# A nanobody against an ArsR-family regulator from Listeria grayi

The target was an ArsR-family transcriptional regulator from Listeria grayi.

Target sequence: MDNLSALSKKRLLTFFQALADPIRLDIFLCLLEEKQRRVTENKYHISKSTLSHHIKVLKNAKLIAVQKEGTTHIYSIHPDFKANRELLFTVLKGREETLYEE

Starting nanobody, numbered sequentially along the chain: QVQLVETGGGLVQAGGSLRLSCATSGFDFYFYLLGWYRQAPGKERELVASILGDGSTKYADSVKGRFTISRDNAKNTISLEMNSLKPDDTAVYYCNIRSLAFPGTQNWGQGTQVTVSS

Predicted structure:
């Protein structure tokens, strides 16, 4: 608890490194807006093994959680993400300028 | 698809007040830009007020100090309190919700007429 600032920096780097990929970012943002609960390689035109790698990176960074529902994997935002929600908001707010441009 | 329904418009005398409300289909507003726009006949639609997930707001210069935007996450509503209304405020007012995550994604209501007579 007293090391919250140092832990936050390491956690932030982990989150940013995990999201530094166009596919992983899209997966995460889609889950964040509850636009999907399943993720398939077909959407991204990649192999199943490449998708599995992306999912593993997101899981290990504690950005997403995976549950089995029958034979299907269902994805959701990791419970620990809420503590870092404000930082992601700050980043996404920076894109606000582009919303008012054409 | 998110559905937006505006209410609270009508005819009011100059100096009067109205409160517009926009009912949404219910979701977490945190990563969205929420706003009220208006369009008078023959004019382009313009931003009136907007509010972000952190509570920060933006207002058109012509309405500053007179209009207040707010949101109620529990009721899934976005509101515009309009005071000291002027004939120049006459327009159709639209509710808008725009994703910060996917900026091309936005939703418009059908609009509500506000008419301010002198």

All structures and outcomes here were computed, and none was tested by experiment.

## The loops facing target Phe89

Step 1 combined G53N, D54Y, F102Y and T105I, and predicted affinity fell sharply. The binder's Asp54, in CDR2, had packed on target Phe89 and formed a salt bridge with Lys93, which tyrosine cannot replace. In CDR3, Phe102 had covered target Leu29, Cys30 and Glu33, while Gly53 and Thr105 only grazed the target. The variant had no reliable pose, so the cause remained uncertain.

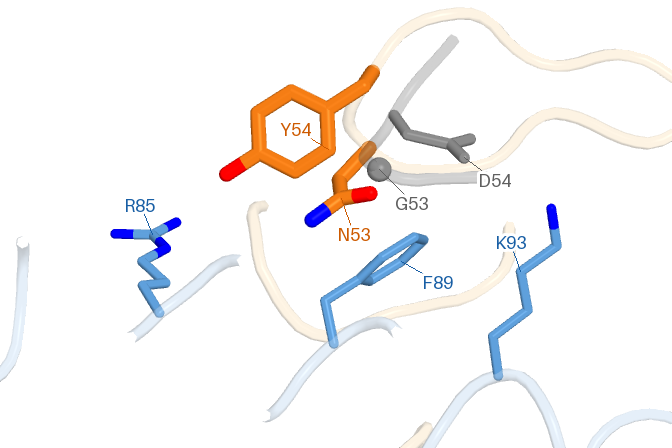
D54Y and G53N overlaid on the parent pose near target Arg85, Phe89 and Lys93, with old side chains gray, new ones orange and target residues blue. These views use one predicted model apiece and draw its polar contacts as dashes; the text counts only contacts that most of the models share.

Step 2, with Y30Q, F31M, L33W and L52R, was predicted to destabilize the complex severely. The binder's Phe31, in CDR1, had nestled among target Leu32, Arg85, Leu88, Phe89 and Leu92, with Tyr30 beside it on Arg85 and Phe89. Binder Leu33 had rested on target Leu99 and Tyr100, and Leu52 on Phe89 and Lys93. No dependable pose emerged, but losing two rings and placing arginine near a lysine were plausible liabilities.

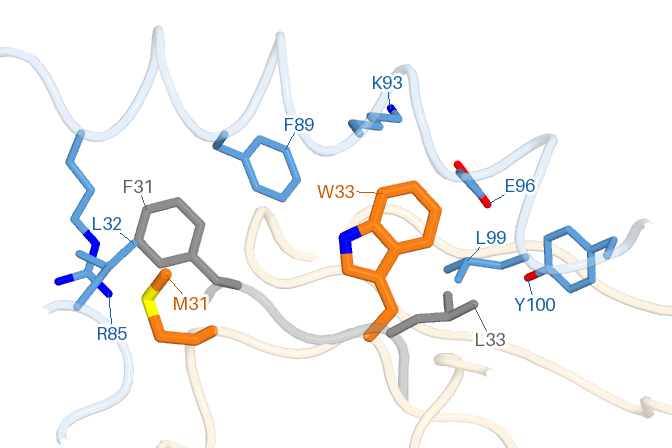
F31M and L33W overlaid on the parent pose, with target Leu32, Phe89, Leu99 and Tyr100.

Step 3 introduced Y30S, Y32R, L33P and L100F, and underperformed badly in silico. The binder's Tyr32 had hydrogen-bonded to target Glu33, and its Leu100 had packed on Phe89 and Leu92 while bonding through the backbone to Arg95. The variant could not be placed with confidence. Serine offered little packing surface and proline may have distorted CDR1, though no change could be singled out.

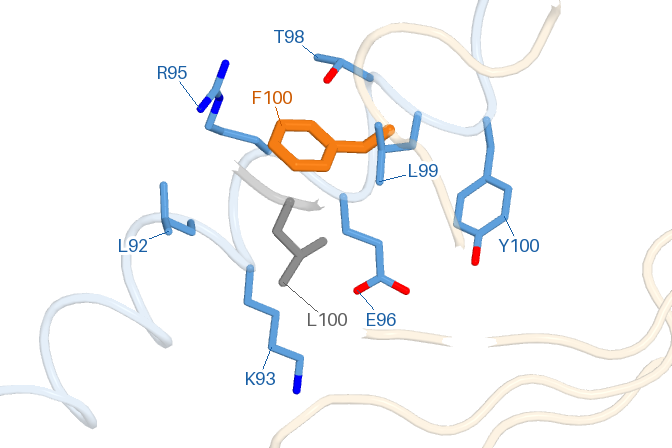
L100F overlaid on the parent pose, with target Leu92, Arg95 and Glu96.

## CDR3 and the flanking aromatic contacts

The changes in step 4, S99M and F102T, were expected to reduce affinity. Both lay in CDR3 beside target Glu33, to which the binder's Ser99 had hydrogen-bonded. Methionine lacks that hydroxyl, and threonine is too short to cover the surface that Phe102 had occupied. Either loss could have mattered, and the new pose was too uncertain to distinguish them.

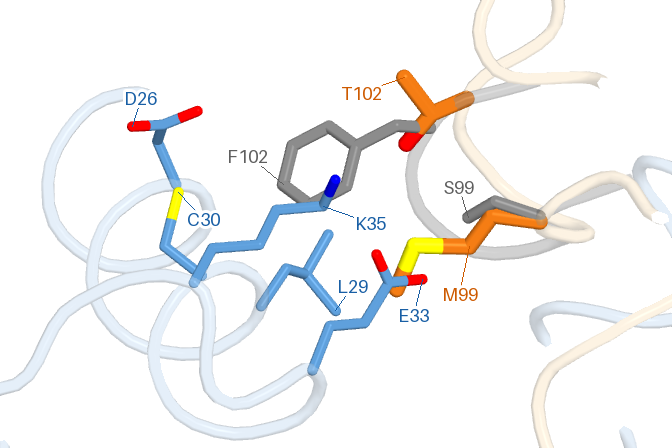
F102T and S99M overlaid on the parent pose, with target Leu29, Cys30 and Glu33.

In step 5, D28W, S50L, S99N and P103G brought a steep fall in predicted affinity. Tryptophan removed the charge that had paired binder Asp28 with target Arg85, and glycine removed the Pro103 ring that had lain against target Arg95 and Leu99. The Ser99 hydrogen bond was also at risk, whereas Ser50 had only brushed target Tyr100. Without a credible pose, these remained possible explanations.

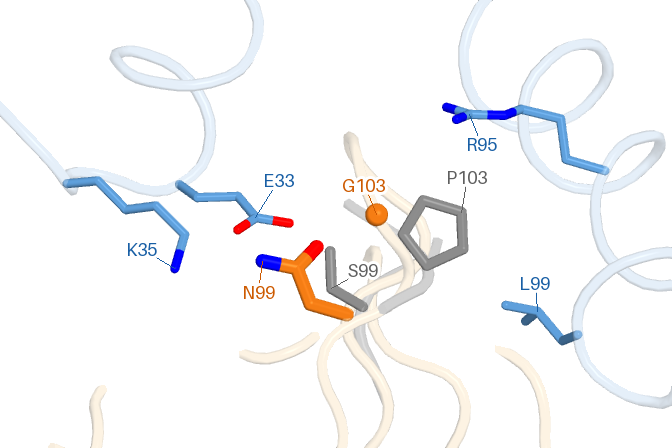
P103G and S99N overlaid on the parent pose, with target Glu33, Arg95 and Leu99.

Step 6 paired Y30M with L100Y and was expected to hurt considerably. Both original binder residues had packed on target Phe89. Methionine gave up a flat ring, while tyrosine brought extra bulk and a hydroxyl to the contact with Phe89 and Leu92. The modelling did not settle on a pose, but the result echoed step 3, which had also enlarged position 100 and removed the ring at 30.

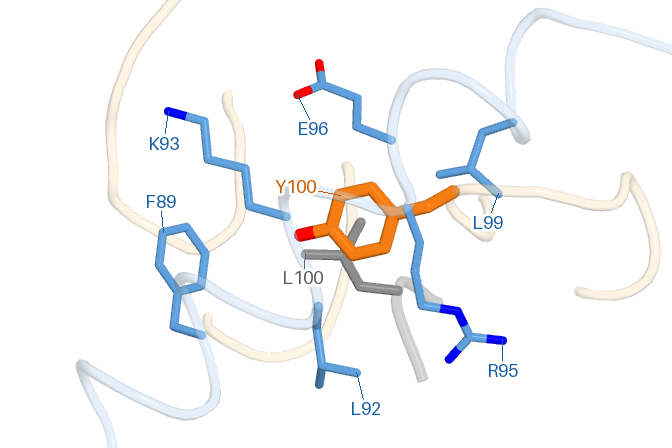
L100Y overlaid on the parent pose, with target Phe89, Leu92 and Arg95.

Step 7 made the single change P103Q, which was predicted to destabilize the complex. The binder's proline had packed on target Arg95 and Leu99, and with glutamine no convincing pose was found. Proline supplies a compact nonpolar surface and restricts the backbone, so it may have held CDR3 in shape as well as touching the target.

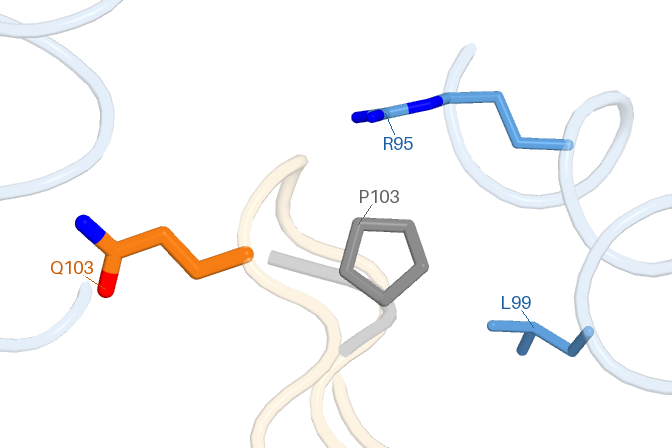
P103Q overlaid on the parent pose, with target Arg95 and Leu99.

With Y30F and T105A in step 8, predicted affinity stayed about level. The binder's Phe30 kept the packing on target Arg85 and Phe89 and also reached Glu86, while Ala105 lost a marginal contact with Lys35. The tyrosine hydroxyl therefore seemed dispensable when the ring remained. Neither change was retained.

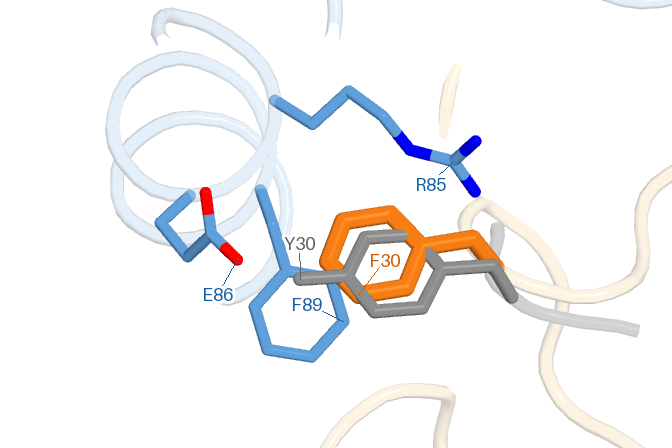
Y30F beside target Arg85, Glu86 and Phe89.

Step 9, carrying R98W and P103D, fell far short of the parent sequence in silico. The binder's Arg98 had packed on target Leu99 and hydrogen-bonded to its backbone. Tryptophan removed a flexible, charged donor near an acidic stretch of the target, and aspartate displaced the proline already implicated in step 7. No trustworthy pose was obtained, and the starting design remained the parent sequence.

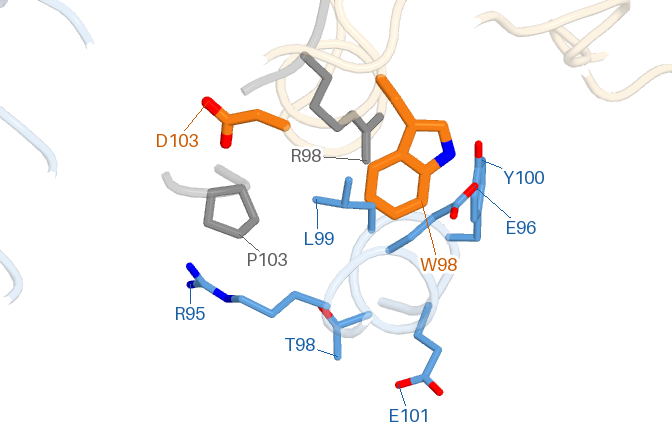
R98W and P103D overlaid on the parent pose, with target Arg95, Glu96 and Leu99.

## The helix around target Glu96

Step 10 combined D28E with L52Y and was expected to enhance affinity. The binder's Tyr52 preserved leucine's packing on target Phe89 and Lys93 and added a hydrogen bond to Glu96. Glu28, by contrast, made only glancing contact with Arg85 in place of the salt bridge.

Nearby, binder Ser56 gained a hydrogen bond to Lys93. Binder Arg98 left target Leu99 to form a salt bridge with Glu96 and pack on Tyr100, which binder Leu33 had released. The new bonds to Glu96 offered a likely explanation, although the changes were not tested separately. Both entered the parent sequence.

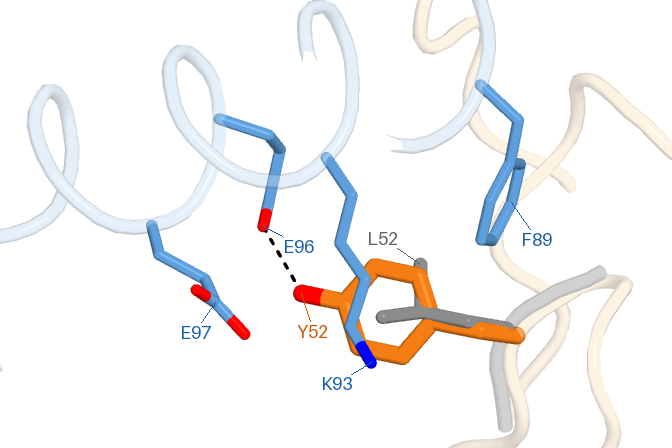
L52Y beside target Phe89, Lys93 and Glu96.

In step 11, L33H and Y52W left predicted affinity essentially unchanged. The binder's His33 packed on target Glu96, which leucine had scarcely reached, and Trp52 reproduced tyrosine's packing and hydrogen bond. Binder Leu100 gained contact with Lys93, while Asp54 lost its salt bridge to that residue. The pair was not adopted.

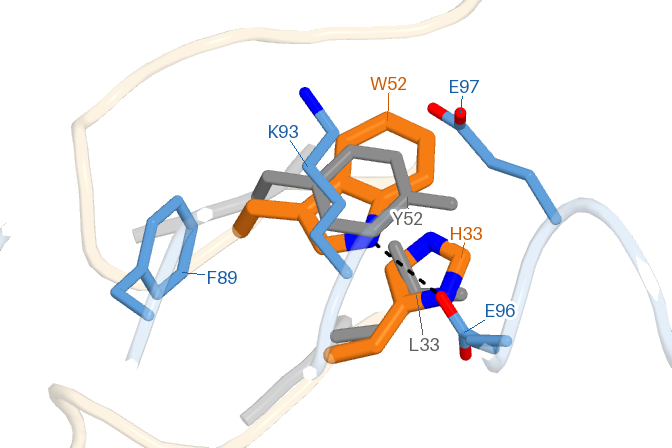
Y52W and L33H beside target Phe89, Lys93 and Glu96.

Step 12 applied L33H alone and outperformed the parent sequence in silico. Histidine again packed on target Glu96, where a polar ring probably suited the carboxylate better than leucine had. The binder's framework residues Tyr37 and Leu47 also met target Glu102, the former through a hydrogen bond, although the Asp54 salt bridge again disappeared. Comparison with step 11 suggested that Trp52 had cancelled the benefit, for reasons its own contacts did not reveal. L33H was carried forward.

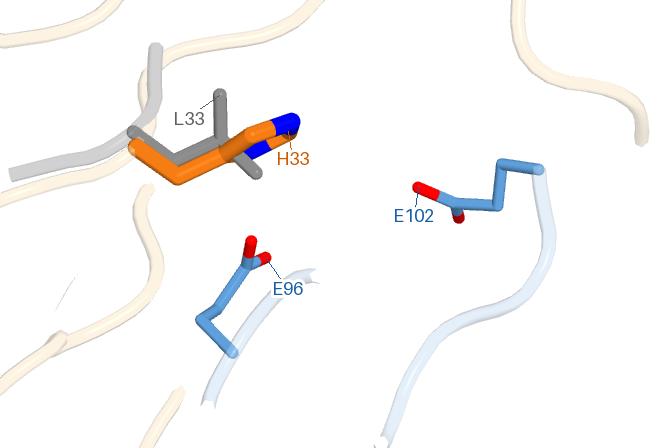
L33H with target Glu96 and Glu102.

## The patch around target Glu33 and its neighbors

Step 13 brought together F27L, S56I, A101I and F102R, and predicted affinity rose markedly. The binder's Arg102 gave up phenylalanine's packing on target Leu29 and Cys30 but formed salt bridges with Asp26 and Glu33. Ile101 kept alanine's contact with Leu29 and its backbone bond to Arg95, while extending to Leu32 and Glu33. The loop thus appeared to match both the acidic and the nonpolar parts of this patch.

In CDR1, Leu27 lightly touched target residues 33 to 35, and binder Gly26 and Glu28 made backbone-to-backbone hydrogen bonds with Lys35 and Glu33, respectively. Binder Ile56 lost serine's bond to Lys93, and Tyr37 lost contact with target Glu102. All four changes joined the parent sequence, and the credit could not be divided among them.

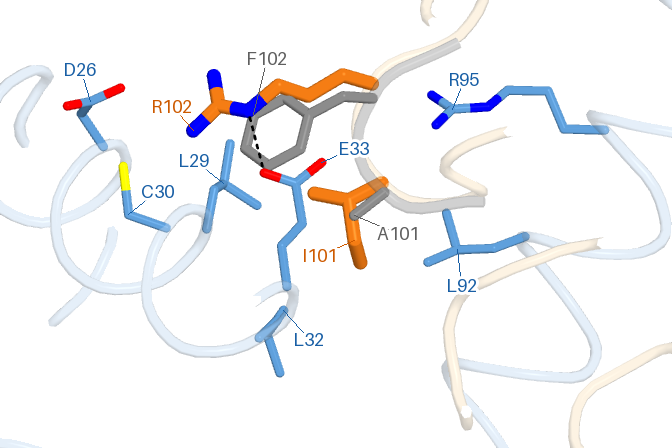
F102R and A101I beside target Asp26, Leu29, Leu32 and Glu33.

Step 14 tested I101F alone, and it was predicted to destabilize the complex strongly. The ring kept contact with target Leu29 and Leu32 and reached Leu88 and Leu92, but left Glu33. Elsewhere, binder Glu28 lost its packing on Glu34, and hydrogen bonds present in the parent vanished between binder His33 and Glu96 and between the binder's Ala74 backbone and Lys35. The larger side chain may have shifted the nanobody, so that extra hydrophobic contact came at the expense of the overall fit.

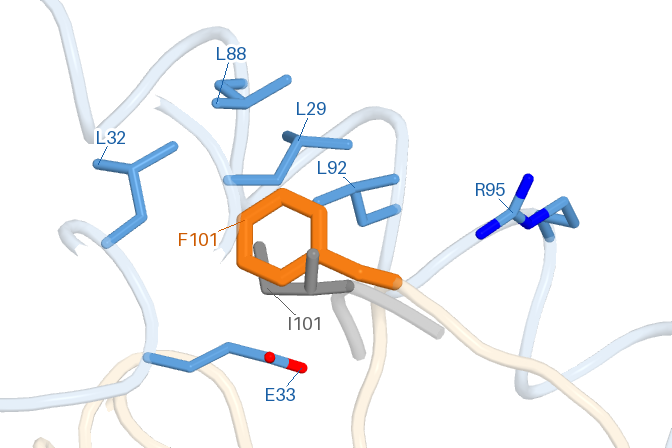
I101F among target Leu29, Leu32, Leu88 and Leu92.

Step 15, comprising G26L, L27V, Y52N and D54E, was expected to reduce affinity greatly. Asparagine could hardly match the reach of binder Tyr52 across target Phe89, Lys93 and Glu96. Glutamate lengthened Asp54, which in this parent was again paired with Lys93. Replacing Gly26 and the lightly engaged Leu27 may also have disturbed the backbone pairing with target Lys35, but the pose was too doubtful to confirm this.

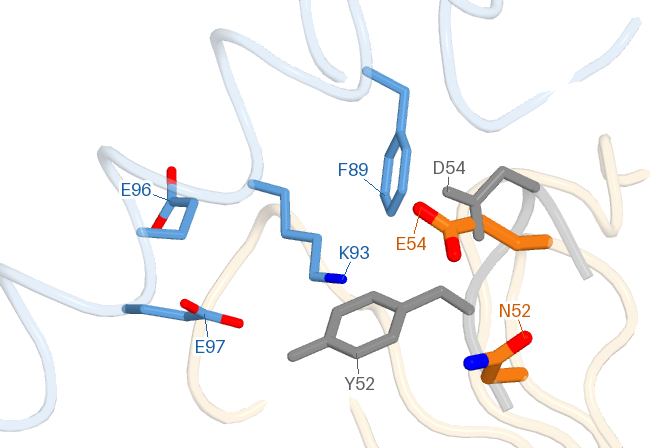
Y52N and D54E beside target Phe89, Lys93 and Glu96.

Step 16 introduced E28K and F31N and underperformed by a wide margin in silico. In the parent sequence, binder Glu28 had formed a salt bridge with target Arg85, an attraction that lysine would turn into repulsion. Asparagine put a small polar group into the largely hydrophobic site of binder Phe31. Either could explain the absence of a well-defined pose.

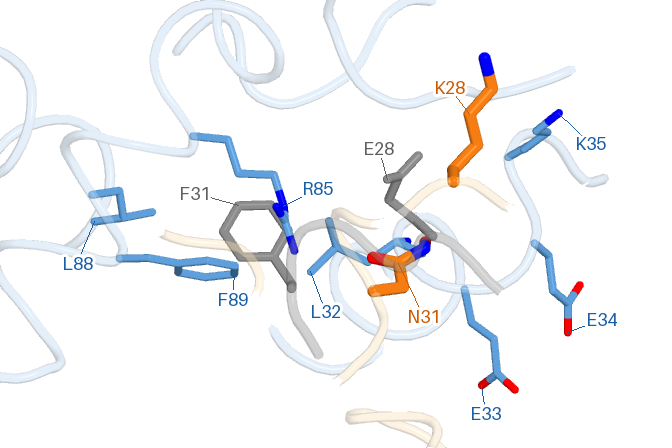
F31N and E28K beside target Leu32, Arg85, Leu88 and Phe89.

## What the predictions favored

The best design came from step 13 and carried F27L, D28E, L33H, L52Y, S56I, A101I and F102R. It far outperformed the starting nanobody in silico, with a confidently modelled interface.

Its sequence was: QVQLVETGGGLVQAGGSLRLSCATSGLEFYFYHLGWYRQAPGKERELVASIYGDGITKYADSVKGRFTISRDNAKNTISLEMNSLKPDDTAVYYCNIRSLIRPGTQNWGQGTQVTVSS

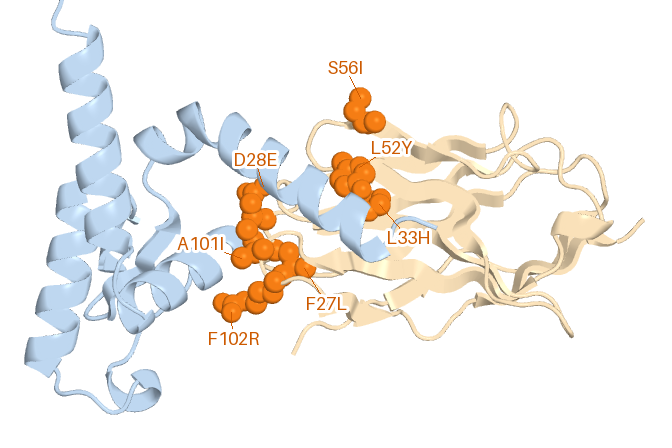
The whole final complex, with the target pale blue, the binder pale orange and the side chains that differ from the start as orange spheres.

The predictions favored a hydrophobic center around target Leu29, Leu32, Leu88, Phe89 and Leu92. The binder met it with Phe31, an aromatic ring at 30 and aliphatic side chains at 100 and 101, while Pro103 covered target Arg95 and Leu99.

Around this center, the preferred designs offered complementary charges and hydrogen bonds. Binder His33, Tyr52 and Arg98 surrounded target Glu96. Binder Arg102 bridged target Asp26 and Glu33, with Tyr32 and Ser99 also bonding to Glu33. Acidic side chains at binder positions 28 and 54 faced target Arg85 and Lys93, and the CDR1 backbone paired with target Glu33 and Lys35.

The clearest things to avoid, each tested alone, were phenylalanine at binder position 101 and glutamine in place of Pro103. Combined changes argued more tentatively against removing the rings at 30, 31 and 52, enlarging Leu100, or placing positive charges opposite target Arg85 and Lys93.